Nanobody substitutions at the surface of a DUF4258 protein

The target is a DUF4258 domain-containing protein from Clostridia, and its sequence, which may be one domain of the whole, is: MKLRFTAHAEKQLIERKLDKKLVGETVCNPERIIPQGQDVLIYQKVYKETGKEYLLRVAVKLSGDSHVVLTAYKTSKIKKYGGDKS

The binder is a nanobody of 124 residues that starts as: QVQLVESGGGLVQTGDSLRLSCAASGRTQIILRMGWFRQAPGKERELVAAIIIRDGTTYYADFAKGRFTISRDNAKNMLYLRMSSLKPEDTAVYYCAASSFSDRPLQIRLVDYWGQGTQVTVSS

This is the structural model for those sequences.
Amino acid sequence: MKLRFTAHAEKQLIERKLDKKLVGETVCNPERIIPQGQDVLIYQKVYKETGKEYLLRVAVKLSGDSHVVLTAYKTSKIKKYGGDKS
Amino acid sequence: QVQLVESGGGLVQTGDSLRLSCAASGRTQIILRMGWFRQAPGKERELVAAIIIRDGTTYYADFAKGRFTISRDNAKNMLYLRMSSLKPEDTAVYYCAASSFSDRPLQIRLVDYWGQGTQVTVSS
């Protein structure tokens, strides 16, 4: 898999203090992929930070054989985006 | 949205082999797991075999080990189930399944997309 970050995404990771390694891990090994609109896929995975869980959501556009990261953020609202099928 | 279409079912005799196919179309990029389930009359739907899309790792139910082989053709978005040494107890409707969840093995409650099913009947 070929992973790329837009300049905007690079800035957002710094500003939001998001670990680029974890963003890459989420794209490589997502727990779920959700379509958003026509061109964007949300790759997401739950992580623990200091004993608390958060969901890392990564917006990706597929371009040829590349996964292009457009933006990423974390949220504590895991059920809102996780889709419990029970 | 993903569509799954099975083919290859039919009536065969004990000891025969049969290959099922499943064509996937639509937004297949969201699929993390695919697999085959079966449902015999009066029984609950059960996992037969599953495959992890990213690395091709396979999982089999105990009754399928040594007799059935799951495989995938990435270029054609095709999933296959080769069944050999078929027995009357393998008689069931076989369903192709896909999931956008990373569950391992593929759990029925996390299946997002089902095919219509293809009947396999194994006579004595």

The site centres on the target strand running through Glu31, Arg32, Ile33 and Pro35. Around it lie the target's Asn29 and Pro30 in the preceding loop, Leu62 on another strand, and Lys85 near the C terminus. Numbering is sequential along each chain and follows no antibody scheme.

All structures and outcomes here are computed predictions about the interface, not measurements. Each variant is made from the incumbent, the best design so far, which at first is the starting nanobody.

Following L32N in CDR1 and F101S in CDR3, how does the binder compare with the incumbent? It is predicted to bind far worse. Binder Leu32 rests against target Pro30, Arg32 and Ile33, while binder Phe101 lies against target Arg32 and Lys85. With small polar side chains in both places, the variant cannot be placed reliably on the target. Lost hydrophobic packing is a plausible cause, though the two effects cannot be separated.

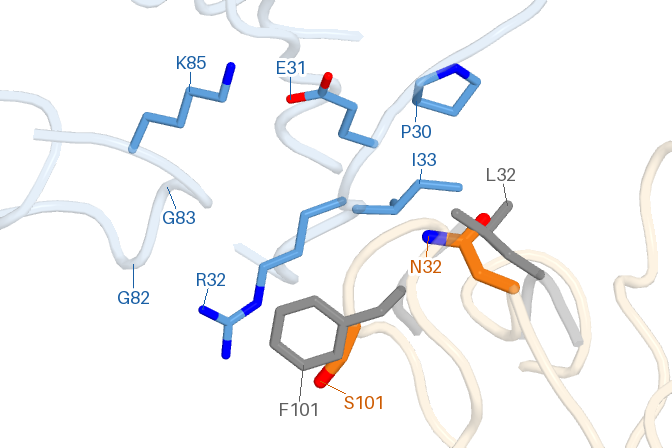
L32N and F101S near target Pro30, Arg32, Ile33 and Lys85, with old side chains in gray, new ones in orange and target residues in blue. The close-ups each come from a single predicted structure, whose polar contacts are dashed; the text follows the consensus of the predictions, so the two can differ.

Is the effect of S100Y in CDR3 on affinity enhancing, neutral or detrimental? The prediction is strongly detrimental. Binder Ser100 hydrogen bonds to target Arg32 and pairs its backbone with that of target Ile33, whereas the tyrosine variant finds no convincing binding position. Paired backbones sit close together, probably leaving too little room for a ring.

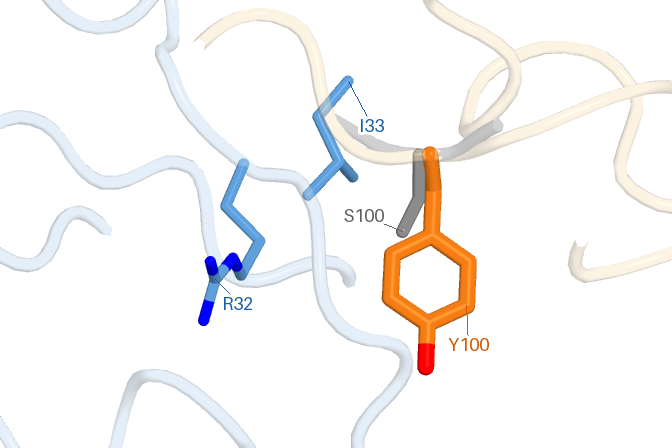
S100Y beside target Arg32 and Ile33.

How does the variant with R27L in CDR1 and R54I in CDR2 stack up against the incumbent? It falls behind in predicted binding. Binder Arg27 lies against target Pro35 and hydrogen bonds to the backbone of target Gly37, and binder Arg54 hydrogen bonds to target Asn29. Neither new side chain can form such bonds, but the variant's placement is uncertain and either substitution could be responsible.

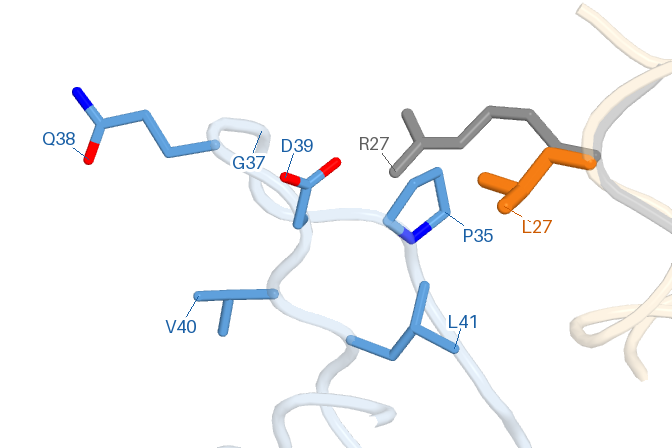
R27L near target Pro35, Gly37 and Val40.

Would you expect I52R in CDR2, together with S100T, to destabilise the complex? No, the complex is predicted to be stabilised, and this variant becomes the incumbent. Binder position 52 has no consistent target contact before or after, and binder Thr100 keeps serine's bonds to target Arg32 and Ile33. Nearby, binder Ser102 stops packing against target Glu31, and binder Asp103 comes close to that like charge. These contacts do not explain the gain, and neither substitution can be credited alone.

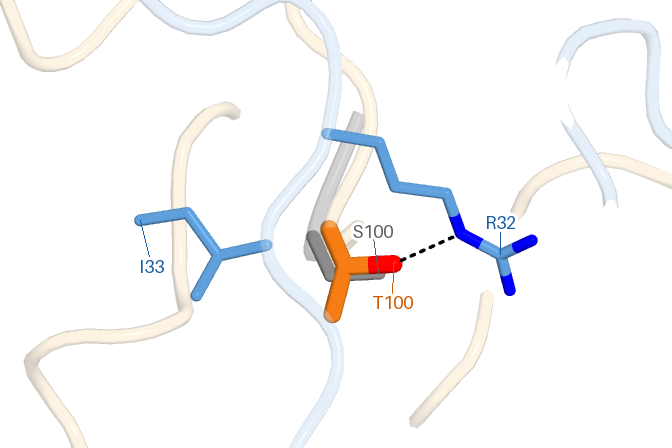
S100T beside target Arg32 and Ile33.

After R27W and L32D in CDR1, how does binding compare with the incumbent's? It is predicted to be far worse. Binder Arg27 only grazes the target between Pro35 and Leu41, while binder Leu32 sits against target Pro30, Arg32 and Ile33. No dependable arrangement emerges for the variant. Burying a charged aspartate in leucine's place is probably costly, though the bulky tryptophan may also contribute.

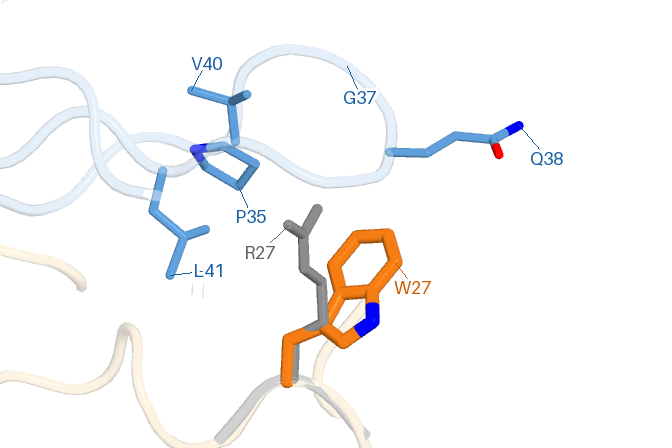
R27W, with the variant laid onto the earlier design's pose, near target Pro35, Gly37 and Leu41.

How would you classify T100I with R109N, both in CDR3: enhancing, neutral or detrimental? The pair is strongly detrimental to modelled affinity. In the incumbent, binder Thr100 bonds to target Arg32 and Ile33, and the backbone of binder Arg109 bonds to target Lys85. The variant has no trustworthy fit. Isoleucine is larger than threonine and lacks its hydroxyl, which could explain the loss, but R109N may share the blame.

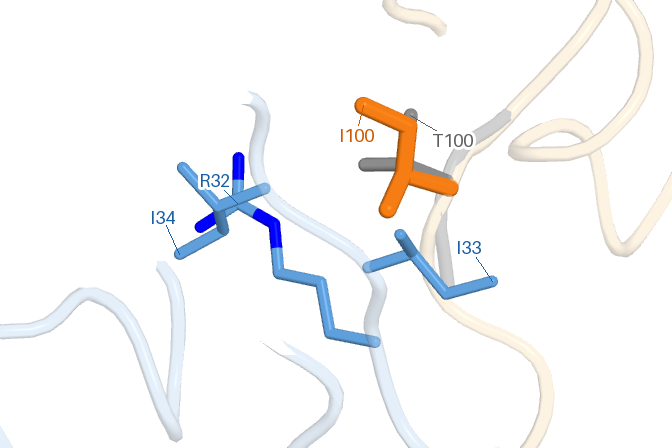
T100I, with the variant laid onto the earlier design's pose, beside target Arg32, Ile33 and Ile34.

Where does the F101L variant stand against the incumbent? It is behind on predicted binding. Binder Phe101 touches both Arg32 and Lys85 of the target, but leucine reaches only Arg32. Arginine and lysine have long hydrocarbon stems and positive tips, both of which suit an aromatic face, so the ring probably spans them better.

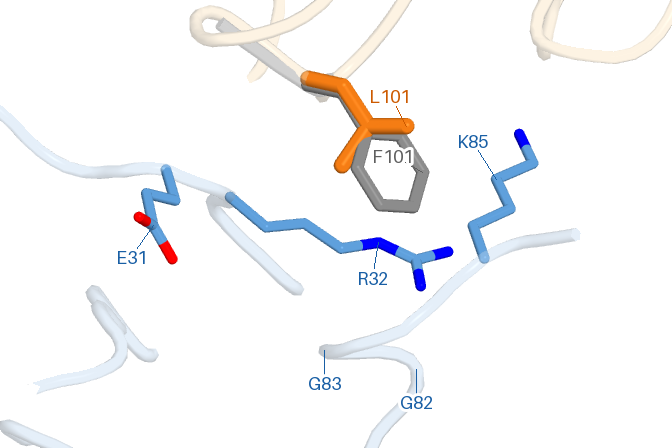
F101L near target Arg32 and Lys85.

Would R109K be expected to destabilise the complex? No, computed stability stays about the same, and the incumbent is kept. Binder Arg109 hydrogen bonds through its backbone to target Lys85, which the new lysine merely brushes, and binder Ser102 regains its packing against target Glu31. The positive charge is conserved, and that backbone bond seems to matter little.

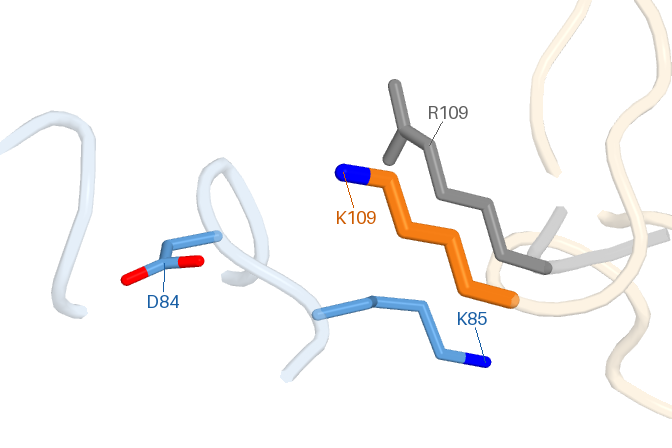
R109K near target Asp84 and Lys85.

Following R104Q in CDR3, how does the binder compare with the incumbent? It is predicted to bind comparably, so the substitution is not kept. Binder Arg104 skims target Gly83 and Lys85, and glutamine makes no lasting contact. Binder Phe101 and Asp103 pick up contacts with target Tyr81, while the hydrogen bonds from binder Thr100 to target Arg32 and from binder Ser102 to the backbone of target Pro30 disappear. These and other shifts may roughly cancel.

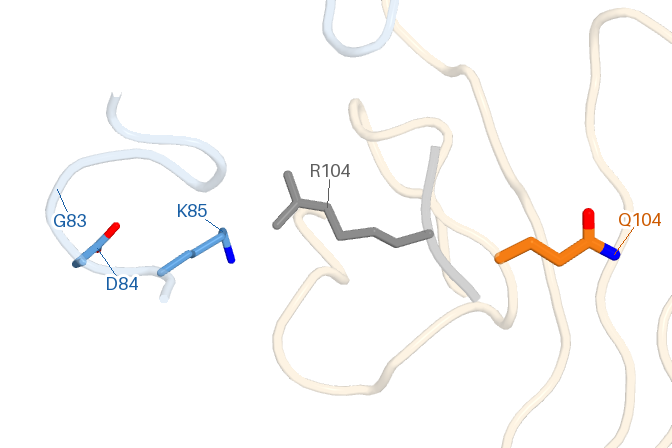
R104Q near target Gly83, Asp84 and Lys85.

Is L32F enhancing, neutral or detrimental to affinity? It is predicted to be detrimental. Phenylalanine keeps leucine's contacts with target Pro30 and Ile33 but loses target Arg32. Among other rearrangements, binder Gln29 leaves target Leu62 and binder Phe101 leaves target Lys85. The larger ring appears to shift the fit across the interface, so hydrophobicity alone seems insufficient here.

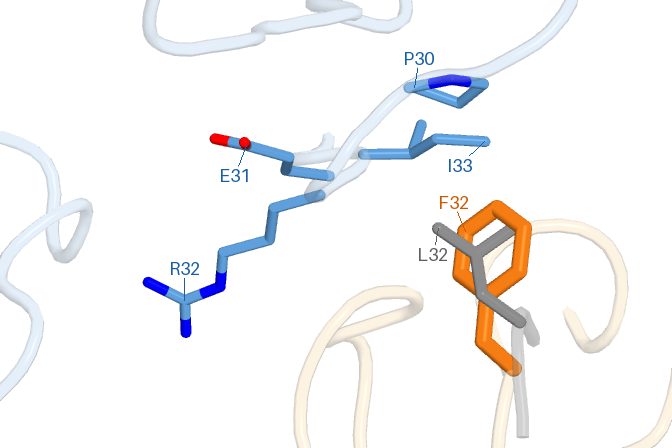
L32F against target Pro30, Arg32 and Ile33.

How does the S102R variant, changed in CDR3, stack up against the incumbent? It is ahead on predicted binding and becomes the incumbent. Binder Ser102 bonds to the backbone of target Pro30 and pairs backbones with target Glu31. Arginine keeps the pairing, lies along Glu31 and forms a salt bridge with it, and hydrogen bonds to the side chain and backbone of target Asn29. Binder Arg54 moves from target Asn29 to target Cys28 and Pro30. Arginine's reach and complementary charge probably outweigh its closeness to the target's positive Lys45 and Lys85.

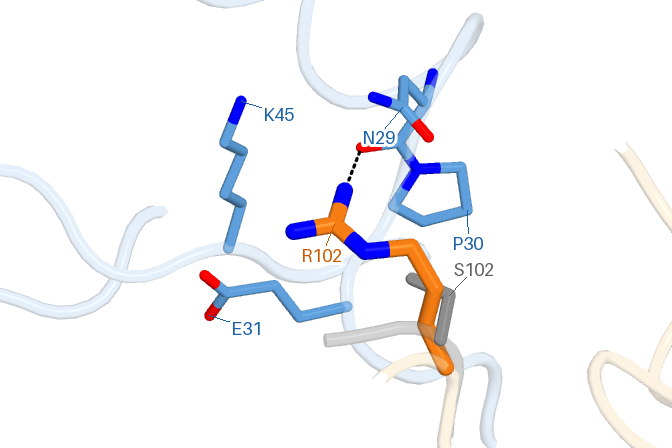
S102R among target Asn29, Pro30, Glu31 and Lys45.

Would you expect R27F with R102Y to destabilise the complex? Yes, the predicted destabilisation is large. In the incumbent, binder Arg27 bonds to the backbones of target Gly37 and Val40, and binder Arg102 engages target Asn29 and Glu31. The variant settles into no clear binding mode. Tyrosine cannot make the salt bridge, a plausible cause, although the effect of R27F is not separated from it.

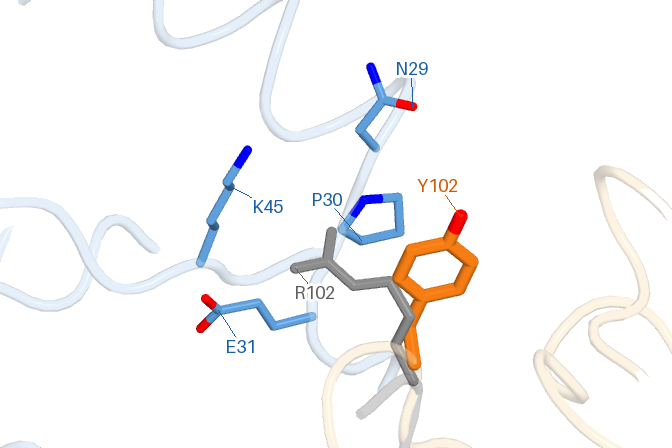
R102Y near target Asn29, Glu31 and Lys45.

With R27L and Q29I in CDR1, how does the binder compare with the incumbent? It is predicted to bind better, and both substitutions are carried forward. Binder Leu27 gives up arginine's bonds to the backbones of target Gly37 and Val40 and rests on target Pro35. Binder Ile29 takes over glutamine's contact with target Leu62. Nonpolar side chains plausibly suit these nonpolar partners, though the credit belongs to the pair. The earlier loss with R27L and R54I now points more toward R54I, with the caution that the surrounding sequence has changed.

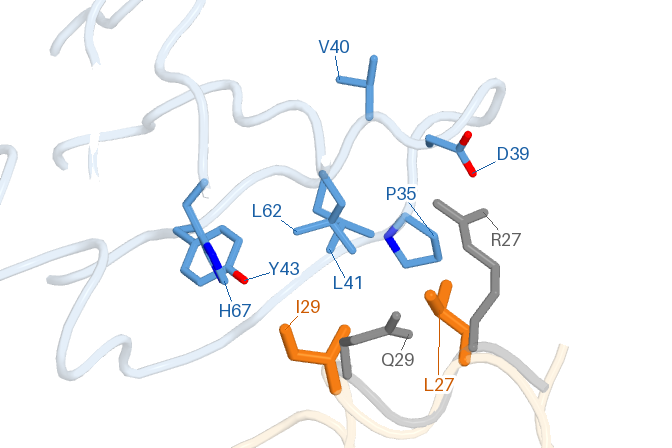
R27L and Q29I near target Pro35, Leu41 and Leu62.

Are L32V and R54S together enhancing, neutral or detrimental? They are strongly detrimental to predicted affinity. Binder Leu32 covers target Pro30, Arg32 and Ile33, while binder Arg54 bonds to the backbone of target Cys28 and also leans on target Pro30. Where the variant would sit is unclear. Shortening both side chains may leave that proline poorly covered.

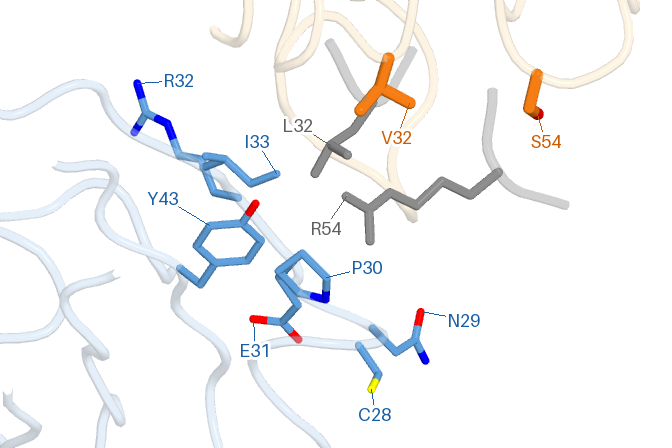
L32V and R54S near target Cys28, Pro30, Arg32 and Ile33.

How does the R102Q variant fare against the incumbent? It is far behind in modelled binding. Glutamine still pairs backbones with target Glu31 and lies against it, but loses the salt bridge and the hydrogen bonds to target Asn29. The loss comes even though binder Asp103 is no longer near the like charge of target Glu31. This lone substitution suggests that arginine's charged, hydrogen-bonding tip supplies its advantage.

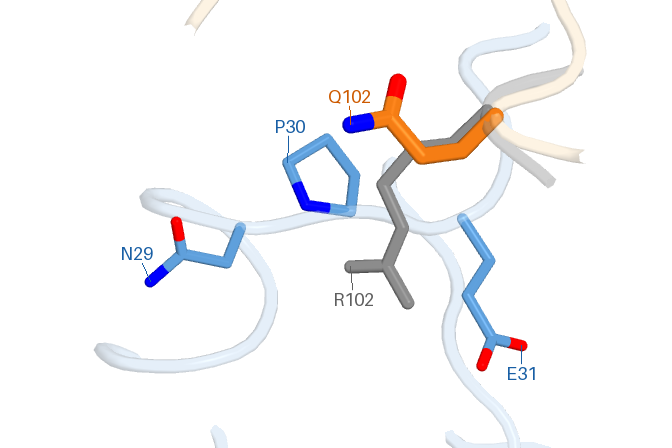
R102Q beside target Asn29, Pro30 and Glu31.

Would you expect L32I to destabilise the complex? Yes, it is predicted to be far less stable. Isoleucine touches target Pro30, Arg32 and Ile33 just as leucine does, so the contacts do not explain the result. One possibility is that branching next to the backbone fits poorly, which would also agree with the loss in the variant containing L32V.

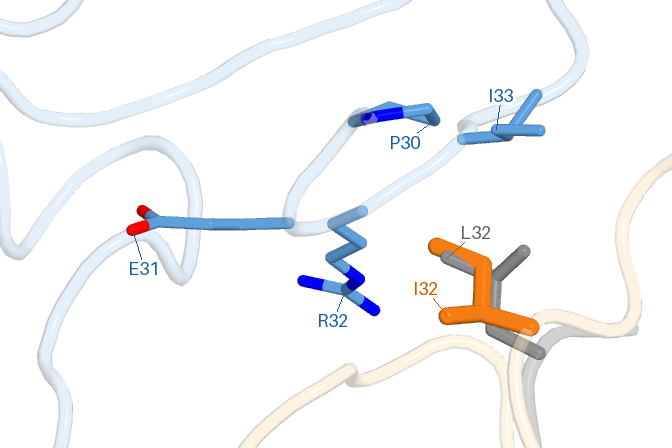
L32I against target Pro30, Arg32 and Ile33.

Following I30V in CDR1, how does binding compare with the incumbent's? It is predicted to be comparable, and the incumbent stays. Valine keeps isoleucine's packing against target Ile33 and Pro35, and binder Thr100 recovers a backbone bond to target Ile33 that the incumbent lacks. Isoleucine's extra carbon appears dispensable here.

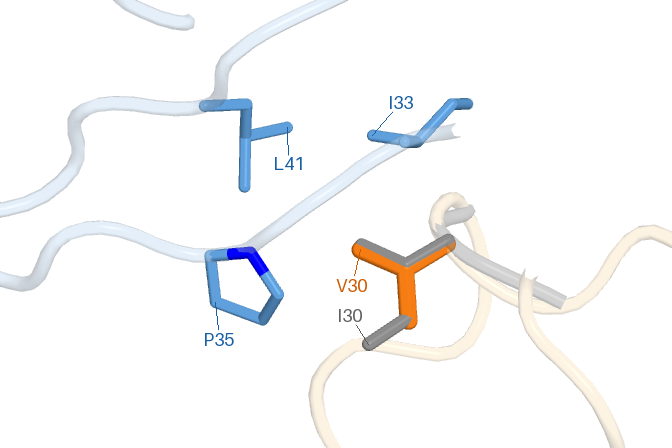
I30V near target Ile33, Pro35 and Leu41.

Is the effect of I29V with R54Y enhancing, neutral or detrimental? The computed effect on affinity is strongly detrimental. Binder Val29 touches target Pro35 where isoleucine touches target Leu62. Binder Tyr54 loses arginine's hold on target Cys28 and Pro30 and finds no stable partner. Binder Phe101 and Leu110 gain packing against target Lys85, but this apparently cannot offset the losses, and either substitution may dominate.

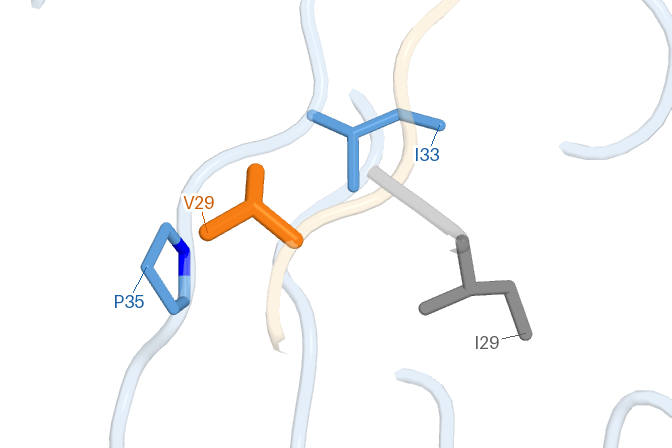
I29V, with the old binder laid onto the new pose, near target Ile33 and Pro35.

The best design overall carries R27L, Q29I, I52R, S100T and S102R. It has a confidently modelled interface and is predicted to bind far better than the starting nanobody. Its sequence is: QVQLVESGGGLVQTGDSLRLSCAASGLTIIILRMGWFRQAPGKERELVAAIRIRDGTTYYADFAKGRFTISRDNAKNMLYLRMSSLKPEDTAVYYCAASTFRDRPLQIRLVDYWGQGTQVTVSS

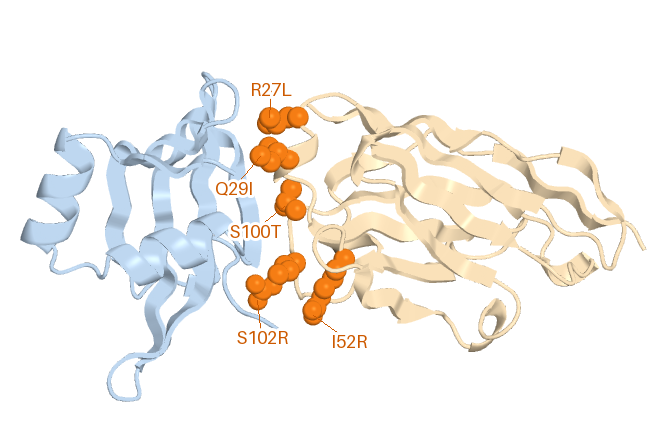
The whole final complex, with the target in pale blue, the binder in pale orange and side chains that differ from the start as orange spheres.

For this target, the predictions favor a nonpolar CDR1 beside well-placed polar contacts. Binder Leu27 and Ile29, favored as a pair, cover target Pro35 and Leu62, and either isoleucine or valine serves at binder position 30. Binder position 32 calls for leucine against target Pro30, Arg32 and Ile33, since even isoleucine and phenylalanine fall short.

In CDR3, the predictions favor a small hydroxyl side chain at binder position 100 and phenylalanine at 101, both facing target Arg32, and arginine at 102 to reach target Asn29 and Glu31. Binder Arg54 in CDR2 seems worth keeping, although it is only ever replaced alongside another residue. Binder positions 104 and 109 tolerate the substitutions tried, and the contribution of binder Arg52 is unresolved. The changes to avoid, by these predictions, are adding bulk at binder position 100, removing the ring at 101 or the charged tip at 102, and reshaping the leucine at 32.